Target, a Suppressor of fused-like domain-containing protein from Eubacteriales: MQQKKYIFQILHKEIKLAPKVLAFADDTNENSIDIYIGEDRPDIGLNTYSTIGLSKFPVDLVCSDGREIRVEYIGMCNSDFSEFPNIVASCAFNIIKDNYICKPGMVAIDAIADYCDELEMKHIYYTIPIFWEKLQGIEYENIIINWLYMVPISDKELEYIEEFGDEKFEELLEEKNVDVFDIYRKSII

Starting binder, a nanobody of 116 residues: EVQLVESGGGLVQAGGSLRLSCAASGSISDIIVMGWYRQAPGKQRVVVASILSDGSAFYSNSVKGRFTISRDNAKNTVYLQMNSLKPEDTAVYYCWLYVEDGNQYWGQGTQVTVSS

Co-folded model of the target and the binder:
Amino acid sequence: MQQKKYIFQILHKEIKLAPKVLAFADDTNENSIDIYIGEDRPDIGLNTYSTIGLSKFPVDLVCSDGREIRVEYIGMCNSDFSEFPNIVASCAFNIIKDNYICKPGMVAIDAIADYCDELEMKHIYYTIPIFWEKLQGIEYENIIINWLYMVPISDKELEYIEEFGDEKFEELLEEKNVDVFDIYRKSII
Amino acid sequence: EVQLVESGGGLVQAGGSLRLSCAASGSISDIIVMGWYRQAPGKQRVVVASILSDGSAFYSNSVKGRFTISRDNAKNTVYLQMNSLKPEDTAVYYCWLYVEDGNQYWGQGTQVTVSS
Repeated sequence: MQQKKYIFQILHKEIKLAPKVLAFADDTNENSIDIYIGEDRPDIGLNTYSTIGLSKFPVDLVCSDGREIRVEYIGMCNSDFSEFPNIVASCAFNIIKDNYICKPGMVAIDAIADYCDELEMKHIYYTIPIFWEKLQGIEYENIIINWLYMVPISDKELEYIEEFGDEKFEELLEEKNVDVFDIYRKSII
Repeated sequence: EVQLVESGGGLVQAGGSLRLSCAASGSISDIIVMGWYRQAPGKQRVVVASILSDGSAFYSNSVKGRFTISRDNAKNTVYLQMNSLKPEDTAVYYCWLYVEDGNQYWGQGTQVTVSS
């Protein structure tokens, strides 16, 4: 089975009834990435977005048994924030074009700010997609594929991560019950 | 170029049945998913059902239990069996497919009209 088809089937079984797909090309039209869009899923007013096929590109990570680790991106965002699929695609091109090593705890600096400078949320923080258990530890041929969840964060939250670490930041998100799906949210720091 | 040919629409009384089909012709890469959408007058096009190549099928709540989507992988054809039709099912029905090379294709649409 082709890798893109395998990824799509896993994703679609989780999101269901959301078969809108958009293709994004880089500036030179040399590379493209498809974005799966689940409109009003899980709820009205909230969209789910995922890459389809980002895991075809290496992130230079291996697990202890020697298998390569590859990633797909998934995020949720307010339906009225139309730039989010562009943000997802831009983040994907960091892996495709720029050899970005992406794993839980990393930050895509200015990923939001590059598309909308009016928001407190400026960056994308990558973490484990705890809401989608089936999107972790996916075996395909001789690689392990994991989705990474894209969390919008502010400048102050980035500074907090840099000072206290990602584990402390995630504890704070849980303690304050932060709505990480709301791109219009205020900084918790 | 790939063409989607839809058939099976028409006028039917409430409670009746119709079977839509959509055949993909031309040189296409491996089909990932096929689906049916509908657009009622003055409304946006919405998903009705989708089916993966492994036969896994998904339905909107408004048609679940009444409609059945199926596919014939050898013929690159998708079907929609519509039972217990209601006036609110009146719409133009479009087939859609997404393929491995990233291309998407839409049919021209077929009218389904359910009289009360």

The site lay mostly near the target's N-terminus. A helix presented K4, K5, F8, Q9, H12 and K13, followed by a loop from K16 to P19 and a strand carrying V21, with D34, I52 and K56 nearby. Numbering runs sequentially along each chain, without an antibody scheme.

The binder's CDR1 met the helix through D30, I32 and V33. CDR2 followed it toward the loop with S50, L52, S53, D54 and F58, while CDR3 reached both the N-terminus and the strand through W96, Y98, E100 and Q104.

Every structure and binding effect here is a model's plausible estimate, and none was measured. Each mutant was compared with the reference, the leading design at that point.

## Mutant 1: L52I

L52I in CDR2 gave a much poorer predicted binder. Leucine had rested against the target's F8, Q9, H12 and K13, whereas the mutant could not be placed reliably. Isoleucine branches closer to the backbone, a shape that may have fitted badly among these neighbors. The starting design remained the reference.

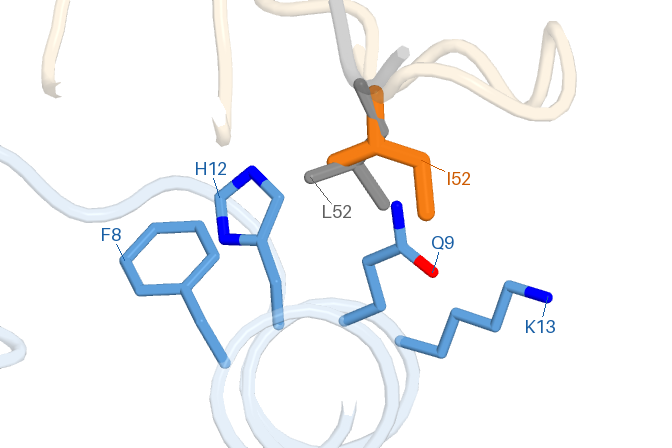
L52I, with the old side chain in gray, the new one in orange and the target's F8, Q9, H12 and K13 in blue. Here and below, any dashes link polar atoms that lie close in one sampled model; some don't hold up in repeat predictions, and the text doesn't count them.

## Mutant 2: F58L

The predicted effect of F58L, also in CDR2, was positive. Phenylalanine had lain against the target's H12, K13 and K16. Leucine kept H12 and K16, left K13 and reached L17 and A18, suggesting that a smaller hydrophobic group nestled better into the loop.

Elsewhere, the binder's W96 gained contact with the target's V21, and its E100 gained packing and a backbone hydrogen bond at the target's K4. The binder's V47 lost the target's L17, and its L52 and D54 lost packing and a salt bridge, respectively, with the target's K13. This mutant became the reference.

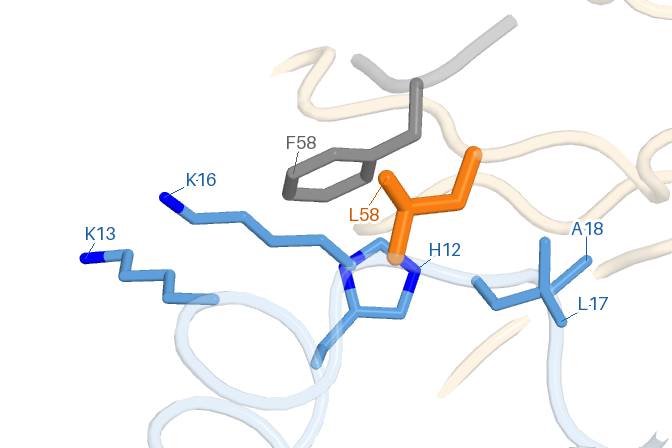
F58L beside the target's H12, K13, K16, L17 and A18.

## Mutant 3: W96H and G102K

Together, the CDR3 replacements W96H and G102K scored far below the reference. Tryptophan had covered the target's V21, and glycine had just grazed its K4 and D34. No dependable complex emerged. Histidine offers less hydrophobic surface, and lysine adds bulk and positive charge near the target's K4, so either could have been responsible.

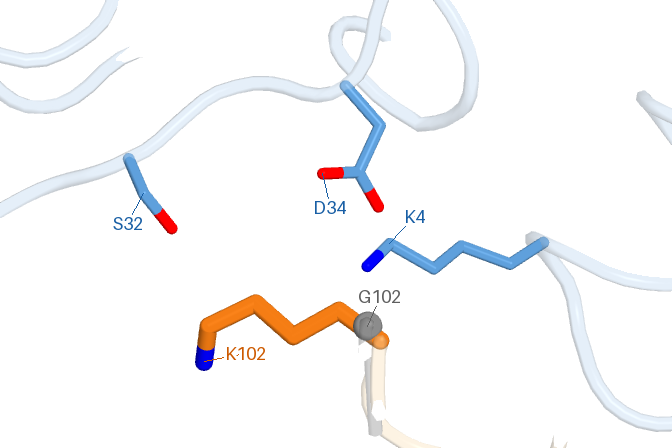
G102K, overlaid on the earlier design's pose, near the target's K4, S32 and D34.

## Mutant 4: V33L

V33L in CDR1 was strongly disfavored by the calculation. Valine had sat against the target's F8, and with leucine the binder's placement became uncertain. Both are hydrophobic, so the likely problem was a lack of room for the longer side chain.

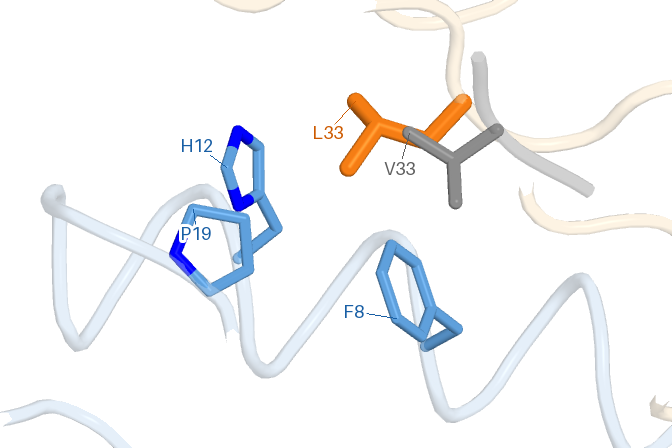
V33L with the target's F8, H12 and P19.

## Mutant 5: L52Y and E100D

Combining L52Y in CDR2 with E100D in CDR3 made a far poorer predicted binder. Leucine had contacted the target's F8, Q9 and H12. Glutamate had lain along the target's Q2 and K4, hydrogen-bonded to the backbone of K4 and K5, and formed a salt bridge with K56. The model found no convincing arrangement for the mutant. Tyrosine may have crowded the helix, or the shorter aspartate may have fallen short of its partners.

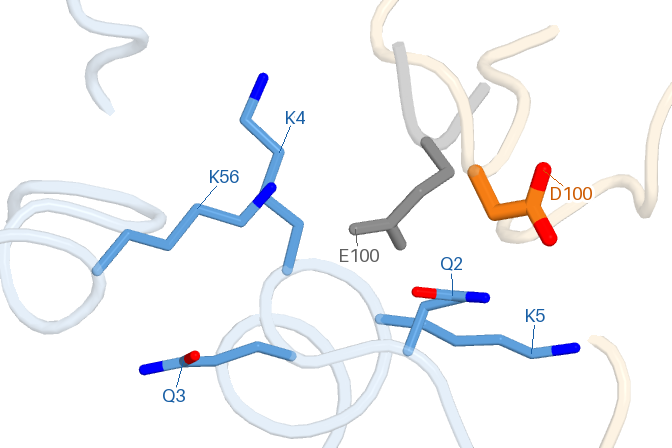
E100D, superimposed on the earlier design's pose, with the target's Q2, Q3, K4, K5 and K56.

## Mutant 6: Y59I and G102P

Y59I in CDR2 with G102P in CDR3 had a large negative predicted effect. Tyrosine had only brushed the target's L17 and A18, and isoleucine made no consistent contact. Proline, like glycine, grazed the target's K4, but no longer D34.

The clearer losses were elsewhere: the binder's E100 gave up its hydrogen bonds to the backbone of the target's K4 and K5, and its Q104 stopped packing against the target's V21. Both flank the proline, which may have distorted CDR3, although Y59I could also have contributed.

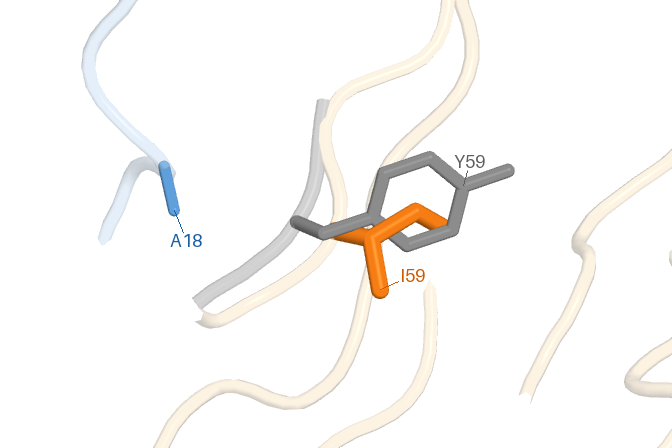
Y59I near the target's A18.

## Mutant 7: I32E and L58W

The mutant carrying I32E in CDR1 and L58W in CDR2 scored far below the reference. Isoleucine had rested on the target's K4, K5 and F8, and leucine on its H12 and loop. The new complex was too uncertain to interpret. Glutamate might complement the lysines but would be a poor partner for the ring of F8, while tryptophan may have been too large for the loop.

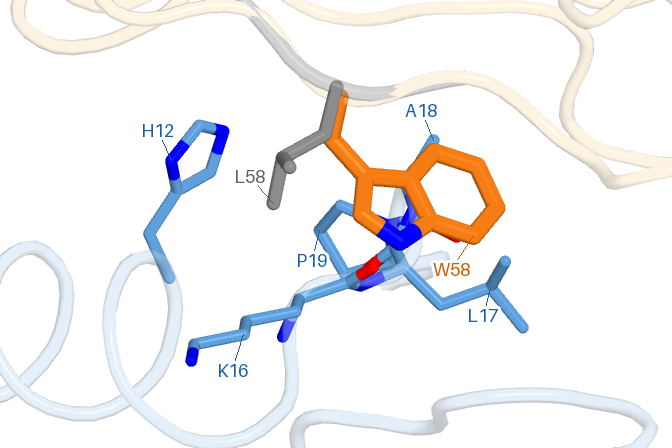
L58W, placed on the earlier design's pose, with the target's H12, K16, L17, A18 and P19.

## Mutant 8: S56K and Y98F

The calculation heavily disfavored S56K in CDR2 paired with Y98F in CDR3. Serine had made only glancing contact with the target's H12. Tyrosine had fitted among the target's F8, V21, D34 and I52, hydrogen-bonding to D34. The mutant had no trustworthy placement. Phenylalanine lacks the hydroxyl for that bond, and lysine brings positive charge toward a lysine-rich surface; their effects could not be separated.

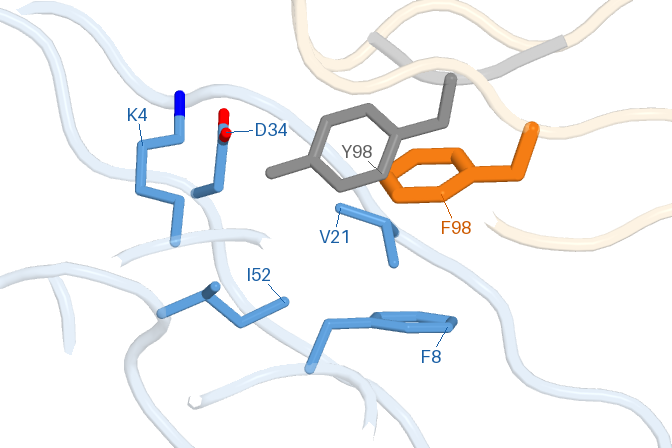
Y98F among the target's K4, F8, V21, D34 and I52.

## Mutant 9: I32N and L58I

With I32N and L58I, the predicted effect was sharply negative. The old side chains had covered the target's K4, K5 and F8 and its H12 and loop, respectively, and the mutant did not dock convincingly. Asparagine put a polar group into a greasy contact, while isoleucine changed the branching beside the loop. Either may have spoiled the fit.

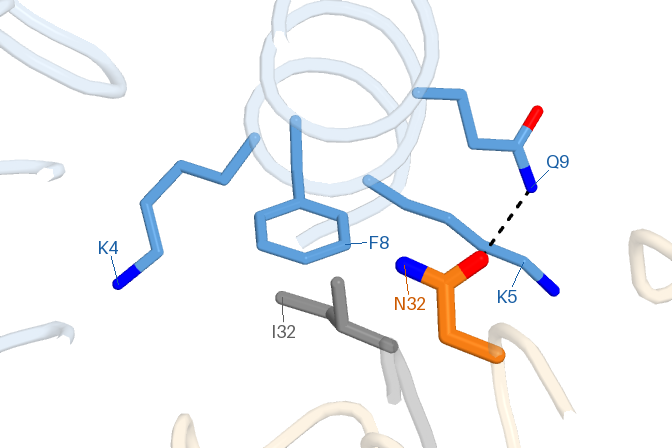
I32N next to the target's K4, K5, F8 and Q9.

## Mutant 10: L58D and E100D

L58D plus E100D yielded a much poorer predicted binder. No reliable complex was left to show what became of leucine's loop contacts or glutamate's polar network. Aspartate at binder position 58 would face the target's hydrophobic L17 and A18. E100D had now appeared in two disfavored mutants, but never alone, so its own cost stayed unknown.

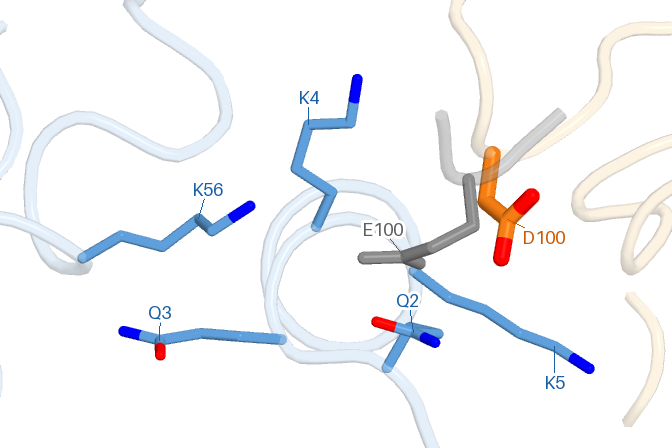
E100D with the target's Q2, Q3, K4, K5 and K56.

## Mutant 11: V33Y and S50P

V33Y in CDR1 and S50P in CDR2 together scored far below the reference. Valine had touched the target's F8 and serine had hydrogen-bonded to its H12, but the mutant's position was unresolved. Tyrosine plausibly worsened the crowding suspected with V33L. Proline removed the hydroxyl and may also have strained the backbone.

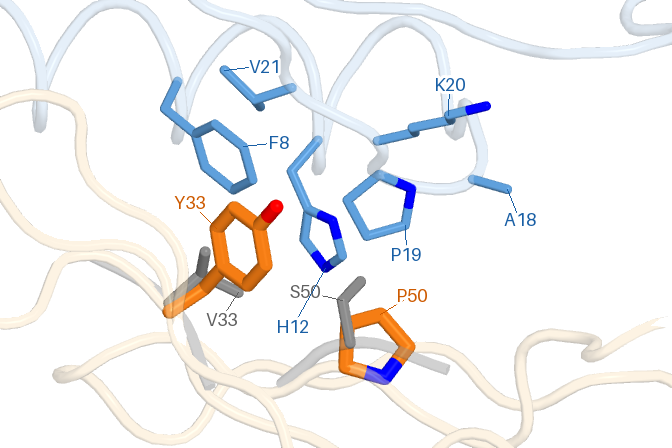
V33Y and S50P facing the target's F8, H12, A18, P19, K20 and V21.

## Mutant 12: G102A

G102A alone was strongly disfavored by the calculation. Glycine had scarcely reached the target's K4 and D34, yet adding a methyl group left the binding mode undefined. The contacts do not explain this. CDR3 may need a backbone conformation that suits only glycine, which would also fit the mutants containing G102K and G102P.

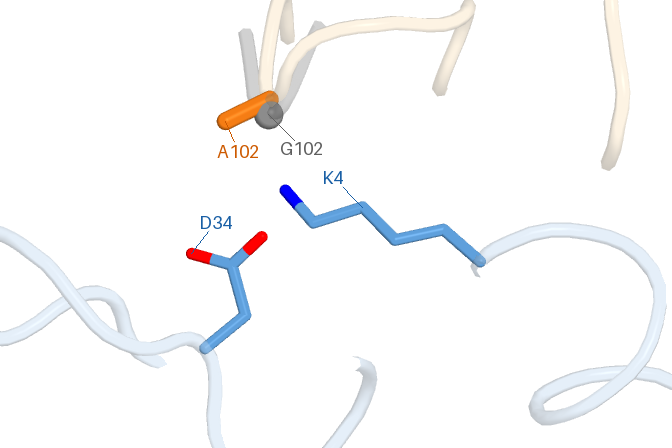
G102A, laid over the earlier design's pose, near the target's K4 and D34.

## Mutant 13: D30E and S53D

D30E in CDR1 with S53D in CDR2 scored above the reference. In the F58L design, D30 had only skimmed the target's Q2, and S53 its K5. Both new side chains formed salt bridges with K5, and glutamate also lay against it, although the binder's E100 lost its hydrogen bond to the backbone of the target's K4. Longer reach at one position and added negative charge at the other probably suited the lysine, but neither was tested alone. This mutant became the reference.

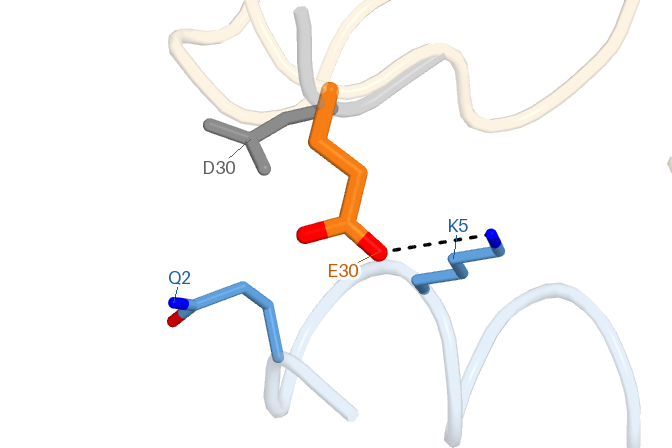
D30E beside the target's Q2 and K5.

## Mutant 14: L58G and Y98L

The predicted effect of L58G with Y98L was strongly negative. The model could not settle on a complex. Glycine removed the side chain that had filled the space by the target's H12 and loop. Leucine lacked the ring that had lain among the target's F8, V21 and I52, as well as the hydroxyl suited to its D34. Either loss could have mattered.

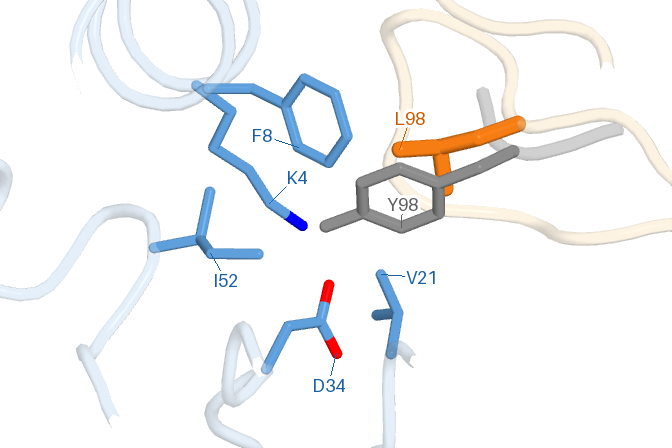
Y98L with the target's K4, F8, V21, D34 and I52.

## Mutant 15: V33A and L52I

V33A together with L52I produced a better predicted binder. Alanine retained contact with the target's F8, and isoleucine kept leucine's contacts with F8, Q9 and H12. The binder's E30 gained contact with the target's Q2, its I31 backbone hydrogen-bonded to the target's K5, and its S50 reached the target's P19. Its Y37 stopped packing against the target's K20.

L52I alone had been strongly disfavored in the starting design. Both positions touch the target's F8, so alanine may have made room for isoleucine, though the intervening replacements could also explain the reversal. This mutant became the reference.

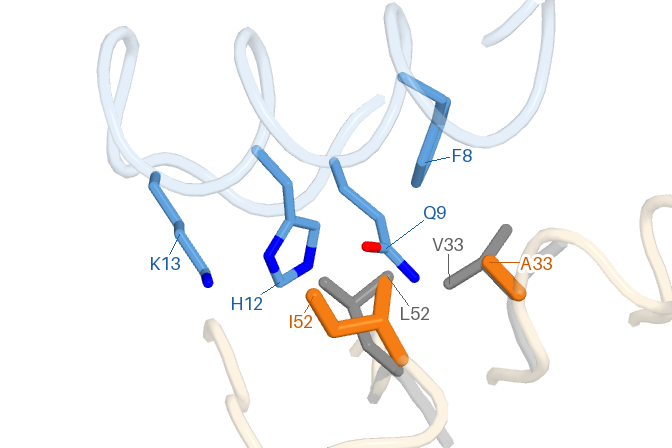
L52I and V33A against the target's F8, Q9, H12 and K13.

## The resulting design

The best design carried D30E, V33A, L52I, S53D and F58L. It scored far above the start, with a confidently predicted interface.

Final sequence: EVQLVESGGGLVQAGGSLRLSCAASGSISEIIAMGWYRQAPGKQRVVVASIIDDGSALYSNSVKGRFTISRDNAKNTVYLQMNSLKPEDTAVYYCWLYVEDGNQYWGQGTQVTVSS

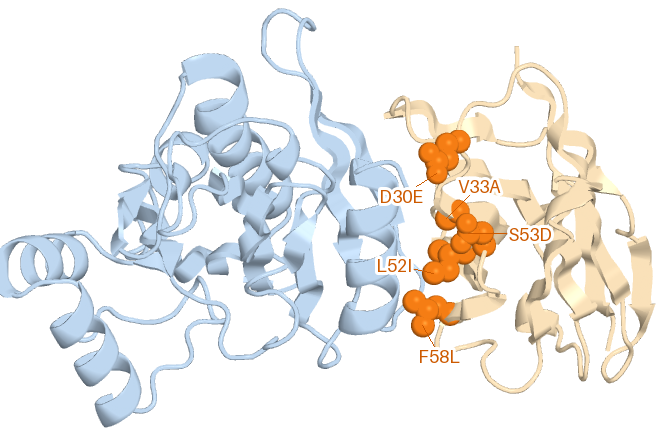
The whole final complex, with the target in pale blue, the binder in pale orange and side chains that differ from the start as orange spheres.

The predictions favored a close hydrophobic fit around the target's F8, supplied by the binder's I32, A33, I52 and Y98, with the small residue at 33 and isoleucine at 52 best taken as a pair. Leucine was preferred at binder position 58, against the target's H12 and loop, while the binder's W96 and Q104 covered the target's V21.

Around this core, they favored acidic groups facing the target's lysines: the binder's E30 and D53 at K5, D54 at K13 and E100 at K56. Hydrogen bonds ran from the binder's Y98 and S50 to the target's D34 and H12, respectively.

The clearest things to avoid were enlarging binder position 33 and replacing G102. Polar residues at 32, shortening E100 and changing W96 or Y98 also appeared in disfavored mutants, but only alongside other replacements, so those warnings are less certain.